Designing an antibody Fv against an ACT domain-containing protein from Aestuariispira

Target sequence: MACFSVHAKSDPGSLPRVLEPFAKRGLVPAQVHVTRDRDDNGLLQIDLQMADMDLDTATTIGRSLNQIFGIQSVLVSEKVTG

Starting Fv, with VH and VL each numbered sequentially: VH: QVQLQQSGAELARPGASVKLSCKATGYTPTISFIQWVKQRPGQGMEWIGAINENNGYTRYTQKFKGKATLTADKSSSTAFMQLRSLASEDSAVYYCAREDLSGLIDAIEYWGQGTTLTVSS VL: QAVVTQESALTTSPGETVTLTCRSSTGAENYGHNANWVQEKPDHLFTGLIGGPNERLPGVPARFSGSLIGDKAALTITGAQTEDEAIYFCALELYLQEVFGGGTKLTVL

Structure prediction before any mutation:
């Protein structure tokens, strides 16, 4: 399972922009969690989990996410499901 | 190296349908989109839509919903675009192009040679 | 629908630096950072140059570069060559669709 951890500006458009690279590819995340980070002045924490995604594909999407307006950081990781 | 070979020129009557093909040869990446573009003389380029070869997901410009239908046959590495209810404004050169989604760059990389469609009454 | 605007024509000379621009009628956040640049040479020979916001495709000469300047996507040719005479299209990804500009005819004299 590929996991994406995204820090973005607390802008109404941030979540839709983060979802577009997945929607463009016809992919639906297994889970999406969005929280407003009260300790980081106006930032959103967006966590996505993708089933059956290889690391190379996840890395490519992660690079695309890093280029989106208002995105401050993107971490891509793999979670083993058993 | 990937090459895109499109089907030959088409002549059709108004109201008819036509199915254009785009065959990939050479090295074929695991994941790709096949995109379709319309070019009329002096009119520039119009993006019609794209199909994900792996899962069949399609996207269309609103203008072409109901006009164009994109399909793909992964076993033959061939993508198809069907245009229905042809009219004179459908006369154009149609290109297919390939976006390699498995690479590090999200770009429109390889282009076919184009297929000329003429709709005459 | 959004309109993507490019200069209709530009003239440069060998060795000069020239910048082509591309702007969406709906503003920067709508055309985003996903500009694509494509070169058309005679006989409908299309070649991708720039993908993503600023990534040069493999095999594309280093003199080509992409950038975002204000509300515009930009293609810069540093040290233009006579072989760069062509039509250059940008395509902006807007609302999960690609919208092409009208193309810029670059003349190199």
């Amino acid at each position: 399972m590929a996991c994406f951890s995204v820090h973005a500006k607390s802008d109404p458009g941030s979540l839709p922009r983060v979802l577009e690279p997945f929607a463009k590819r016809g992919l639906v995340p297994a889970q999406v969690h969005v929280t407003r980070d009260r300790d980081d002045n106006g930032l959103l924490q967006i966590d996505l989990q993708m089933a059956d995604m290889d690391l190379d594909t996840a890395t490519t999407i992660g690079r695309s996410l890093n280029q989106i307006f208002g995105i401050q950081s993107v971490l891509v990781s793999e979670k083993v499901t058993g | 190296q990937v090459q895109l070979q499109q089907s030959g020129a088409e002549l059709a009557r108004p109201g008819a349908s036509v199915k254009l093909s785009c065959k990939a040869t050479g090295y074929t990446p695991t994941i790709s989109f096949i995109q379709w573009v319309k070019q009329r003389p002096g009119q520039g380029m119009e993006w019609i839509g794209a199909i994900n070869e792996n899962n069949g997901y399609t996207r269309y410009t609103q203008k072409f919903k109901g006009k164009a239908t994109l399909t793909a046959d992964k076993s033959s590495s061939t993508a198809f675009m069907q245009l229905r209810s042809l009219a004179s404004e459908d006369s154009a050169v149609y290109y297919c192009a390939r976006e390699d989604l498995s690479g590090l760059i999200d770009a429109i990389e390889y282009w076919g040679q184009g297929t000329t469609l003429t709709v005459s009454s | 629908q959004a309109v993507v605007t490019q200069e209709s024509a530009l003239t440069t000379s060998p060795g000069e630096t020239v910048t082509l621009t591309c702007r969406s009628s709906t503003g920067a956040e709508n055309y985003g950072h996903n500009a694509n640049w494509v070169q058309e040479k005679p006989d409908h020979l299309f070649t991708g140059l720039i993908g993503g916001p600023n990534e040069r495709l493999p095999g594309v000469p280093a003199r080509f570069s992409g950038s975002l300047i204000g509300d515009k996507a930009a293609l810069t040719i540093t040290g233009a060559q006579t072989e760069d005479e062509a039509i250059y299209f940008c395509a902006l990804e807007l609302y999960l669709q690609e919208v092409f500009g009208g193309g810029t005819k670059l003349t190199v004299l």

All structures and binding effects described here are model predictions, and experiments might show something different.

In round 1, the edit VH D106Q in CDR-H3 left predicted binding about unchanged. The aspartate had formed salt bridges with target K24 and R25, whereas the neutral glutamine only hydrogen-bonded to R25. The pose also shifted. VH N52 and N55 lost their hydrogen bonds to the backbone of target R25, N52 moved to the backbone of K24, and VH Y57 and R59 reached target E20. These new interactions may have offset the loss of the charge. The starting design remained the baseline.

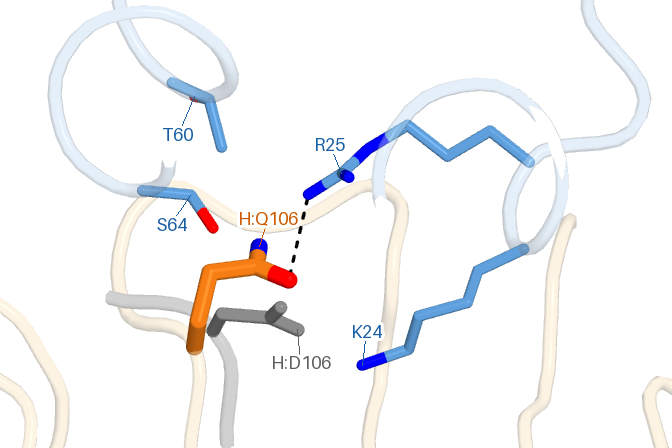
VH D106Q beside target K24, R25, T60 and S64, with the old side chain in gray, the new one in orange and target residues in blue. These views use one predicted model apiece and draw its polar contacts as dashes; some don't hold up in repeat predictions, and the text doesn't count them.

Round 2 tested VL Y95K in CDR-L3, which was predicted neither to strengthen nor to weaken binding. The tyrosine had only grazed target E20. A lysine could in principle pair with that glutamate, but this one made no lasting contact with the target. The position seemed too peripheral to matter much, and the edit was not kept.

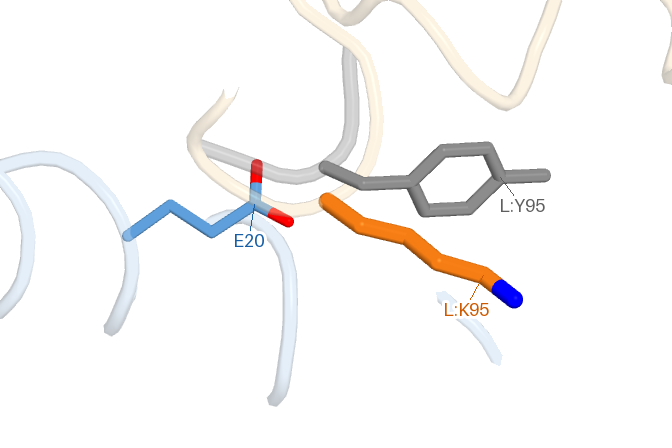
VL Y95K with target E20.

Round 3 combined VH Y57W/D106E, and the predicted effect was neutral. In CDR-H2, the tyrosine had rested against target G26, while the larger tryptophan only brushed A23 and K24. The glutamate at VH 106 retained the salt bridge with target R25 but traded the one with K24 for a hydrogen bond to S64. Nearby, VH L101 gained contact with target K24, and VH F33 and N52 lost their hold on R25. Each edit preserved the general character of its side chain, which may be why the pair was tolerated. Neither was carried forward.

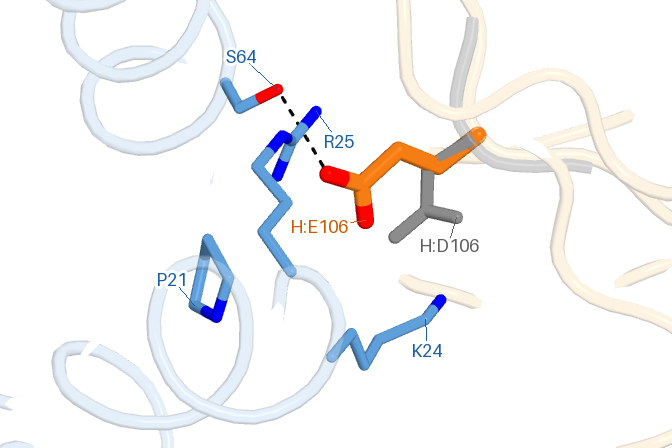
VH D106E with target P21, K24, R25 and S64, with the old binder overlaid on the new pose.

The edit in round 4, VH L104G in CDR-H3, was predicted to strengthen binding. The leucine had lain against target R63 and hydrogen-bonded to it through its own backbone. With glycine, the backbone bonded to target S64 instead. The gain came even though VH D106 lost its salt bridge with target R25 and VH R59 now sat close to the like-charged K24. Glycine has no side chain and allows backbone angles that other residues resist, so it probably let the loop settle more comfortably against the helix carrying target R63 and S64. This design became the baseline.

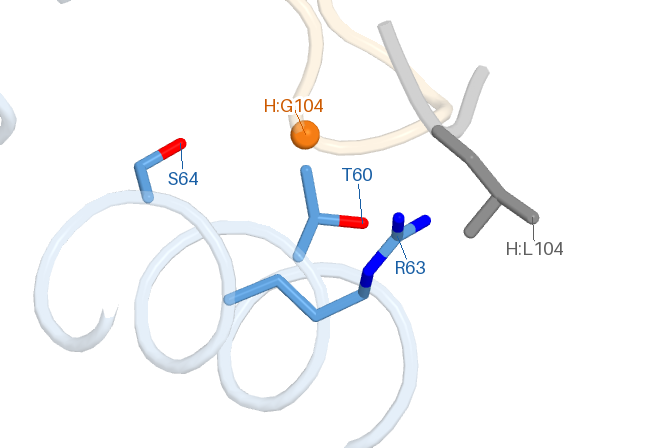
VH L104G with target T60, R63 and S64, with the old binder overlaid on the new pose.

With VH G103D in round 5, predicted binding stayed about level with the baseline. The glycine had made only slight contact with target T60 and R63. The aspartate hydrogen-bonded to R63 through its backbone, but its carboxylate formed no salt bridge. Elsewhere, VH R59 gained a salt bridge with target E20, VH D106 lost its own with K24, and VH N52 switched from the backbone of R25 to that of K24. Gains and losses appeared to cancel, and the edit was set aside.

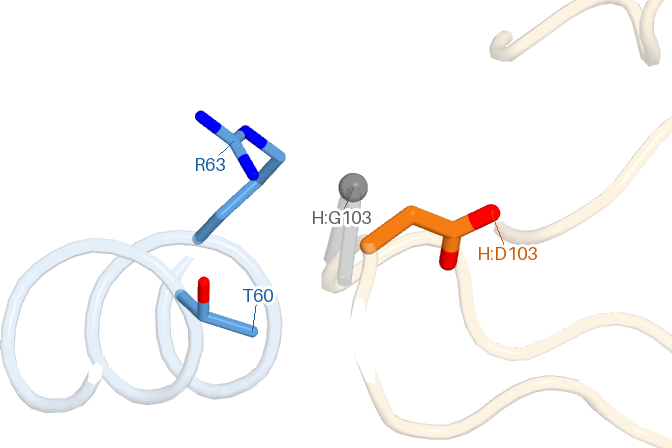
VH G103D with target T60 and R63.

Round 6 paired VH F33L with VL P53I, and the variant was expected to bind about as well as the baseline. In CDR-H1, leucine lay against target K24 just as phenylalanine had, suggesting that either hydrophobic side chain could cover the aliphatic part of the lysine. In CDR-L2, isoleucine made less contact with target Q67 than proline had. The backbone of VH G104 gained hydrogen bonds to target S64 and Q67, while VH N52 lost its bond to R25. The baseline did not change.

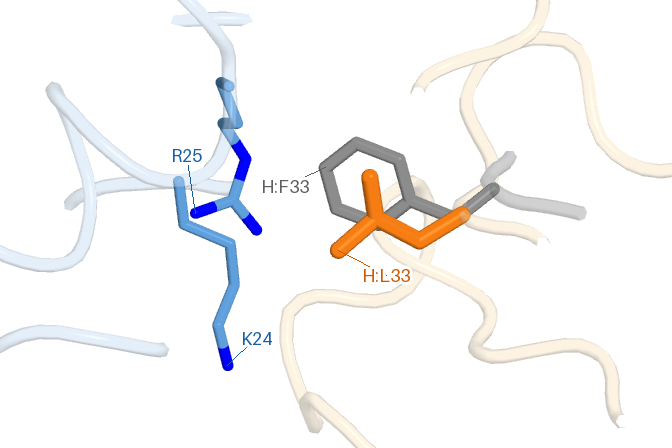
VH F33L with target K24 and R25.

VH S102N, the CDR-H3 edit in round 7, had no clear predicted effect. The backbone of the serine had hydrogen-bonded to target T60, but the asparagine had no persistent contact with the target. VH Y57 picked up contact with target K24. The bond to T60 therefore seemed dispensable or easily compensated, and serine was retained.

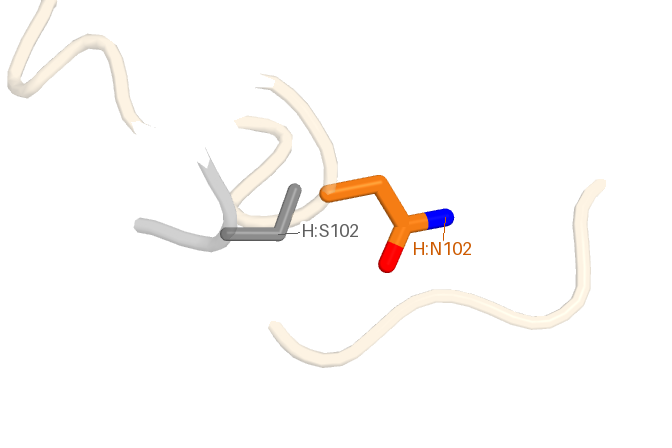
VH S102N, with the old binder overlaid on the new pose and no target residue near enough to be drawn.

Round 8 introduced VH L101N together with VL E98Y, and predicted binding was improved. The leucine in CDR-H3 had pressed against target R25, whereas the asparagine only skimmed K24, R25 and T60. In CDR-L3, the glutamate had made no regular contact, and the tyrosine lightly touched target K24. The firmer gains lay elsewhere: VH I31 met target T60, VH Y57 met R25, and VL H33 met I68. A small polar residue at VH 101 may have left room for its neighbors to close in, though this round alone could not apportion credit between the edits. Both entered the baseline.

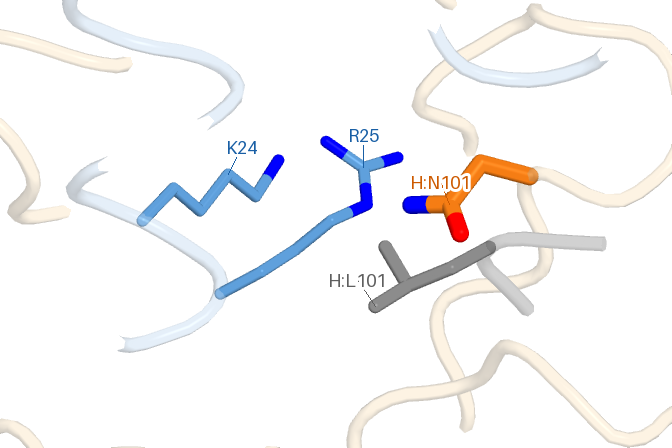
VH L101N with target K24 and R25.

In round 9, VH R59E/N101Y was predicted to destabilize the complex greatly. The arginine in CDR-H2 had lain against target K24 despite their shared positive charge. Glutamate might have been expected to attract the lysine, but it lost contact with the target altogether. The tyrosine at VH 101 made fuller contact with target K24 and R25 than asparagine had, including a backbone hydrogen bond with R25. However, the pose shifted, VH I31 left target T60, and VH F33 and N52 came away from R25. The bulky ring may have displaced those partners, the arginine may have been missed, or both. The pair was discarded.

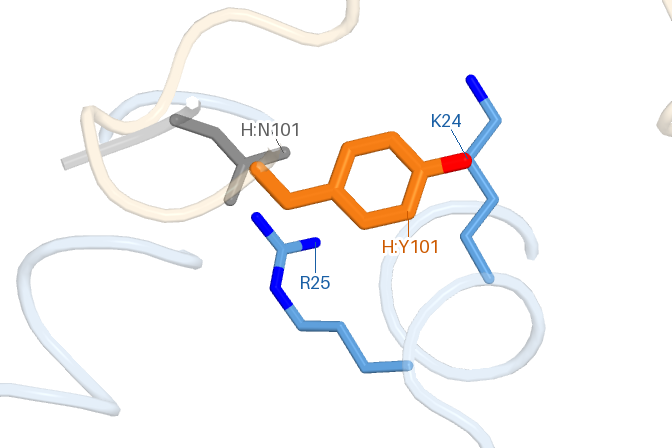
VH N101Y with target K24 and R25.

Round 10 made the single edit VH Y57L, which was predicted to weaken binding. The tyrosine had spanned target K24, R25 and G26, where a helix ends and turns into a loop. Leucine reached only R25. VH F33 and N52 also lost their contacts with that arginine, and VH I31 lost target T60. A broad, flat ring probably covered this turn better than a branched aliphatic side chain could, consistent with the tolerance of tryptophan in round 3. Tyrosine stayed.

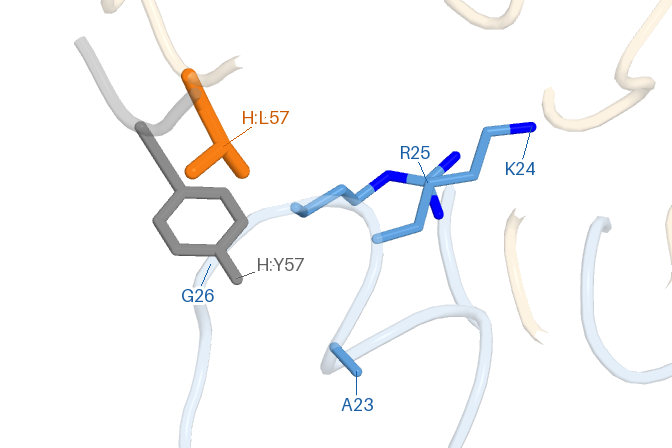
VH Y57L with target A23, K24, R25 and G26.

For VH D106R in round 11, the predicted effect was strongly negative. The aspartate had formed a salt bridge with target K24. With arginine, the complex could not be placed reliably, so its contacts could not be interpreted. The likely cause was a long, positively charged side chain facing target K24 and R25. Since glutamine and glutamate had been tolerated earlier, reversing the charge appeared far more costly than removing it. The edit was rejected.

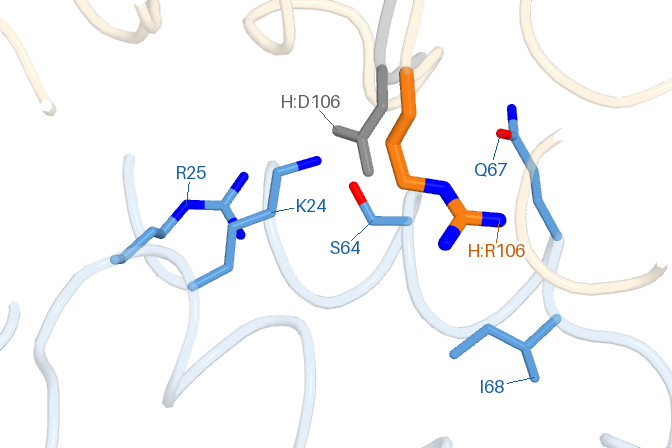
VH D106R with target K24, R25, S64, Q67 and I68.

Round 12 tried VH S102G, and predicted binding was essentially unchanged. The backbone hydrogen bond from serine to target T60 gave way to a glancing contact. VH R59 gained a hydrogen bond to the backbone of target K24, while VH I31 lost contact with T60 and VL P53 with Q67. As in round 7, the side chain at VH 102 seemed to count for little, and the baseline stood.

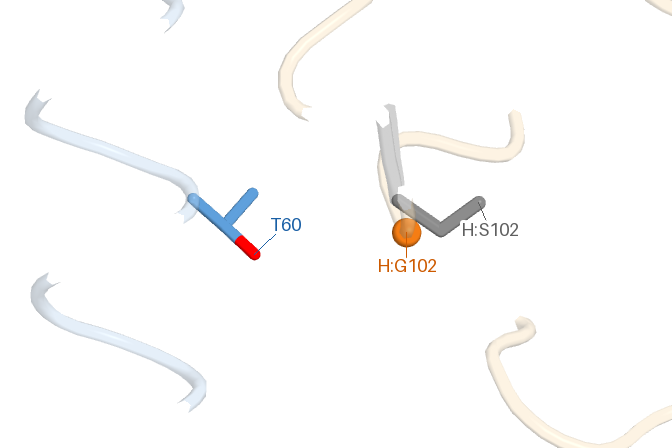
VH S102G with target T60.

In round 13, VH N101L restored the original leucine while keeping VL Y98, and the result was expected to be a weaker binder. Leucine sat more snugly against target K24 and R25 than asparagine had and formed a backbone hydrogen bond with R25. Yet VH I31 lost target T60, and VH F33 and N52 lost R25, the same losses seen with tyrosine in round 9. This suggested that a large hydrophobic residue here made its own contacts at its neighbors' expense. It also showed that asparagine contributed in its own right, though the contribution of VL Y98 remained unresolved. Asparagine was kept.

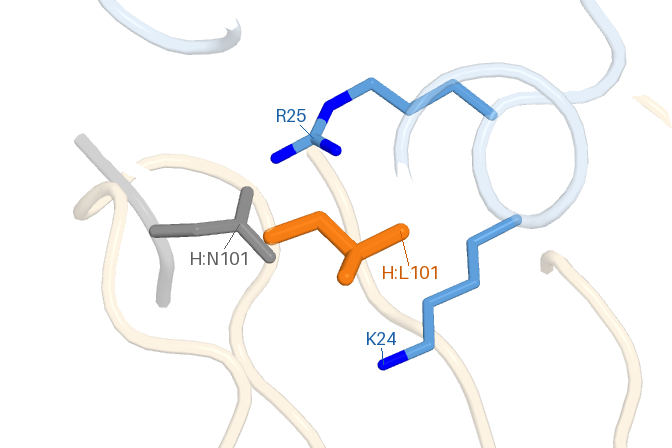
VH N101L with target K24 and R25.

Round 14 returned to VH G103D, which was predicted to stabilize the complex. The glycine had only grazed target R63, and the aspartate now formed a salt bridge with it. VH N101 settled against target T60 and hydrogen-bonded to S64, and VH I105 met Q67. VH S102 lost its bond to target T60, and VL P53 its contact with Q67. The same edit had been neutral in round 5, before VH L101N and VL E98Y were present. The altered surroundings apparently let the carboxylate reach the arginine, so a neutral edit can be worth retesting once its neighbors have changed. This variant became the baseline.

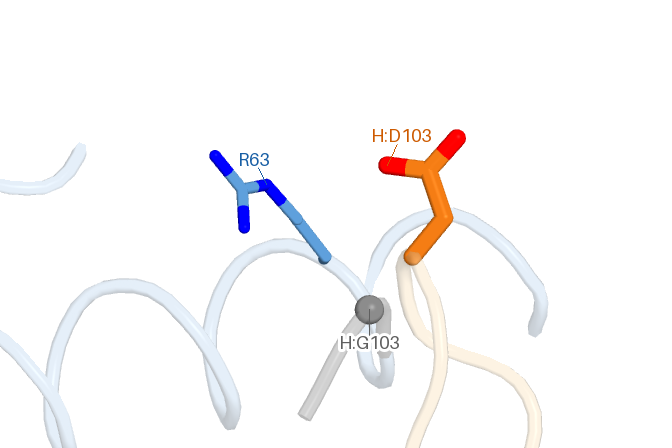
VH G103D with target R63.

VH Y57V, in round 15, was predicted to weaken binding sharply. The tyrosine had covered target R25 and G26, but the short valine touched only G26, and VH N52 again lost its hydrogen bond to the backbone of R25. These modest contact changes did not fully explain the size of the drop. Together with the leucine and tryptophan variants, the result pointed to a preference for a large aromatic side chain. The edit was dropped.

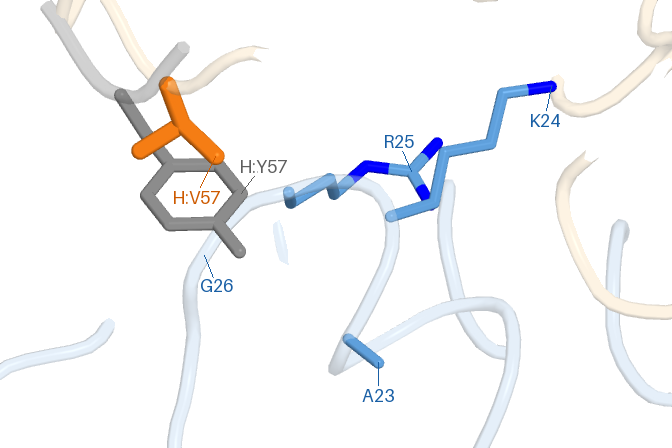
VH Y57V with target A23, K24, R25 and G26.

In round 16, VH G104Y gave what was expected to be a much weaker binder. The backbone hydrogen bond from glycine to target S64 disappeared, and the tyrosine only brushed T60 and R63. VH N101 also lost its contacts with target T60 and S64. Glycine had now outperformed both leucine and tyrosine, which suggested that a bulky side chain here kept the loop from seating against the target helix. Glycine remained.

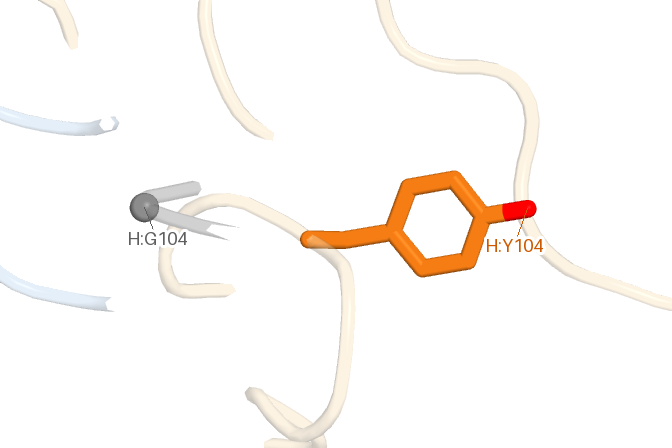
VH G104Y, with the old binder overlaid on the new pose and no target residue near enough to be drawn.

Round 17 tested VL G32D in CDR-L1, with no appreciable change in predicted binding. The glycine had made no sustained contact with the target. The aspartate lay against target R17 but formed no salt bridge, so bringing opposite charges near each other was apparently not enough at this edge of the site. The edit was not adopted.

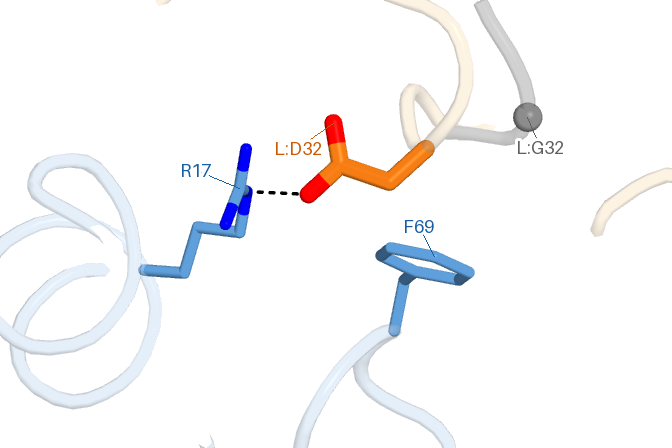
VL G32D with target R17 and F69.

The best design overall was the baseline from round 14, carrying VH L101N/G103D/L104G and VL E98Y. It was expected to be a much stronger binder than the starting Fv, although its interface was modelled with only moderate confidence.

Final Fv: VH: QVQLQQSGAELARPGASVKLSCKATGYTPTISFIQWVKQRPGQGMEWIGAINENNGYTRYTQKFKGKATLTADKSSSTAFMQLRSLASEDSAVYYCAREDNSDGIDAIEYWGQGTTLTVSS VL: QAVVTQESALTTSPGETVTLTCRSSTGAENYGHNANWVQEKPDHLFTGLIGGPNERLPGVPARFSGSLIGDKAALTITGAQTEDEAIYFCALELYLQYVFGGGTKLTVL

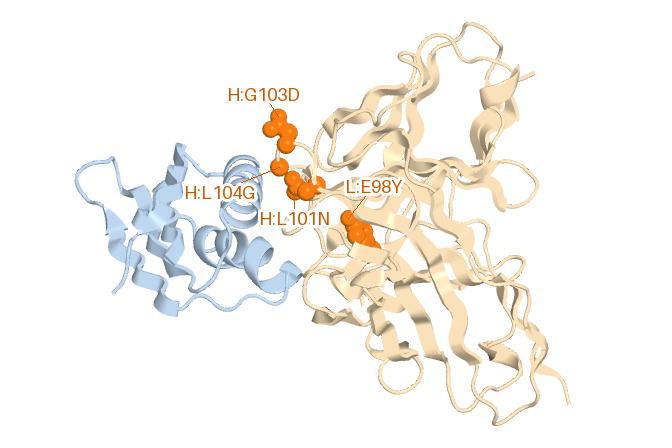
The whole final complex, with the target in pale blue, the binder in pale orange and side chains that differ from the start as orange spheres.

The predictions favored a binder that surrounds target K24 and R25 with acidic and nonpolar side chains. VH E99, VH D106 and VL E93 paired with K24, and D106 also with R25. VH F33 and an aromatic residue at VH 57 covered the stretch from target K24 to G26, VH N52 and N55 hydrogen-bonded to the backbone of R25, and VL L96 lay against E20, A23 and K24. Along the target helix from T57 to Q67, the predictions favored a compact, polar CDR-H3: asparagine at VH 101 for T60 and S64, aspartate at VH 103 for R63, and glycine at VH 104 for a backbone bond to S64, flanked by the hydrophobic VH I31 and I105. They disfavored a positive charge at VH 106, smaller aliphatic residues at VH 57, and bulky hydrophobic residues at VH 101 or 104, even where these made contacts of their own. The substitutions tried at VH 102, VL 32 and VL 95 made little predicted difference.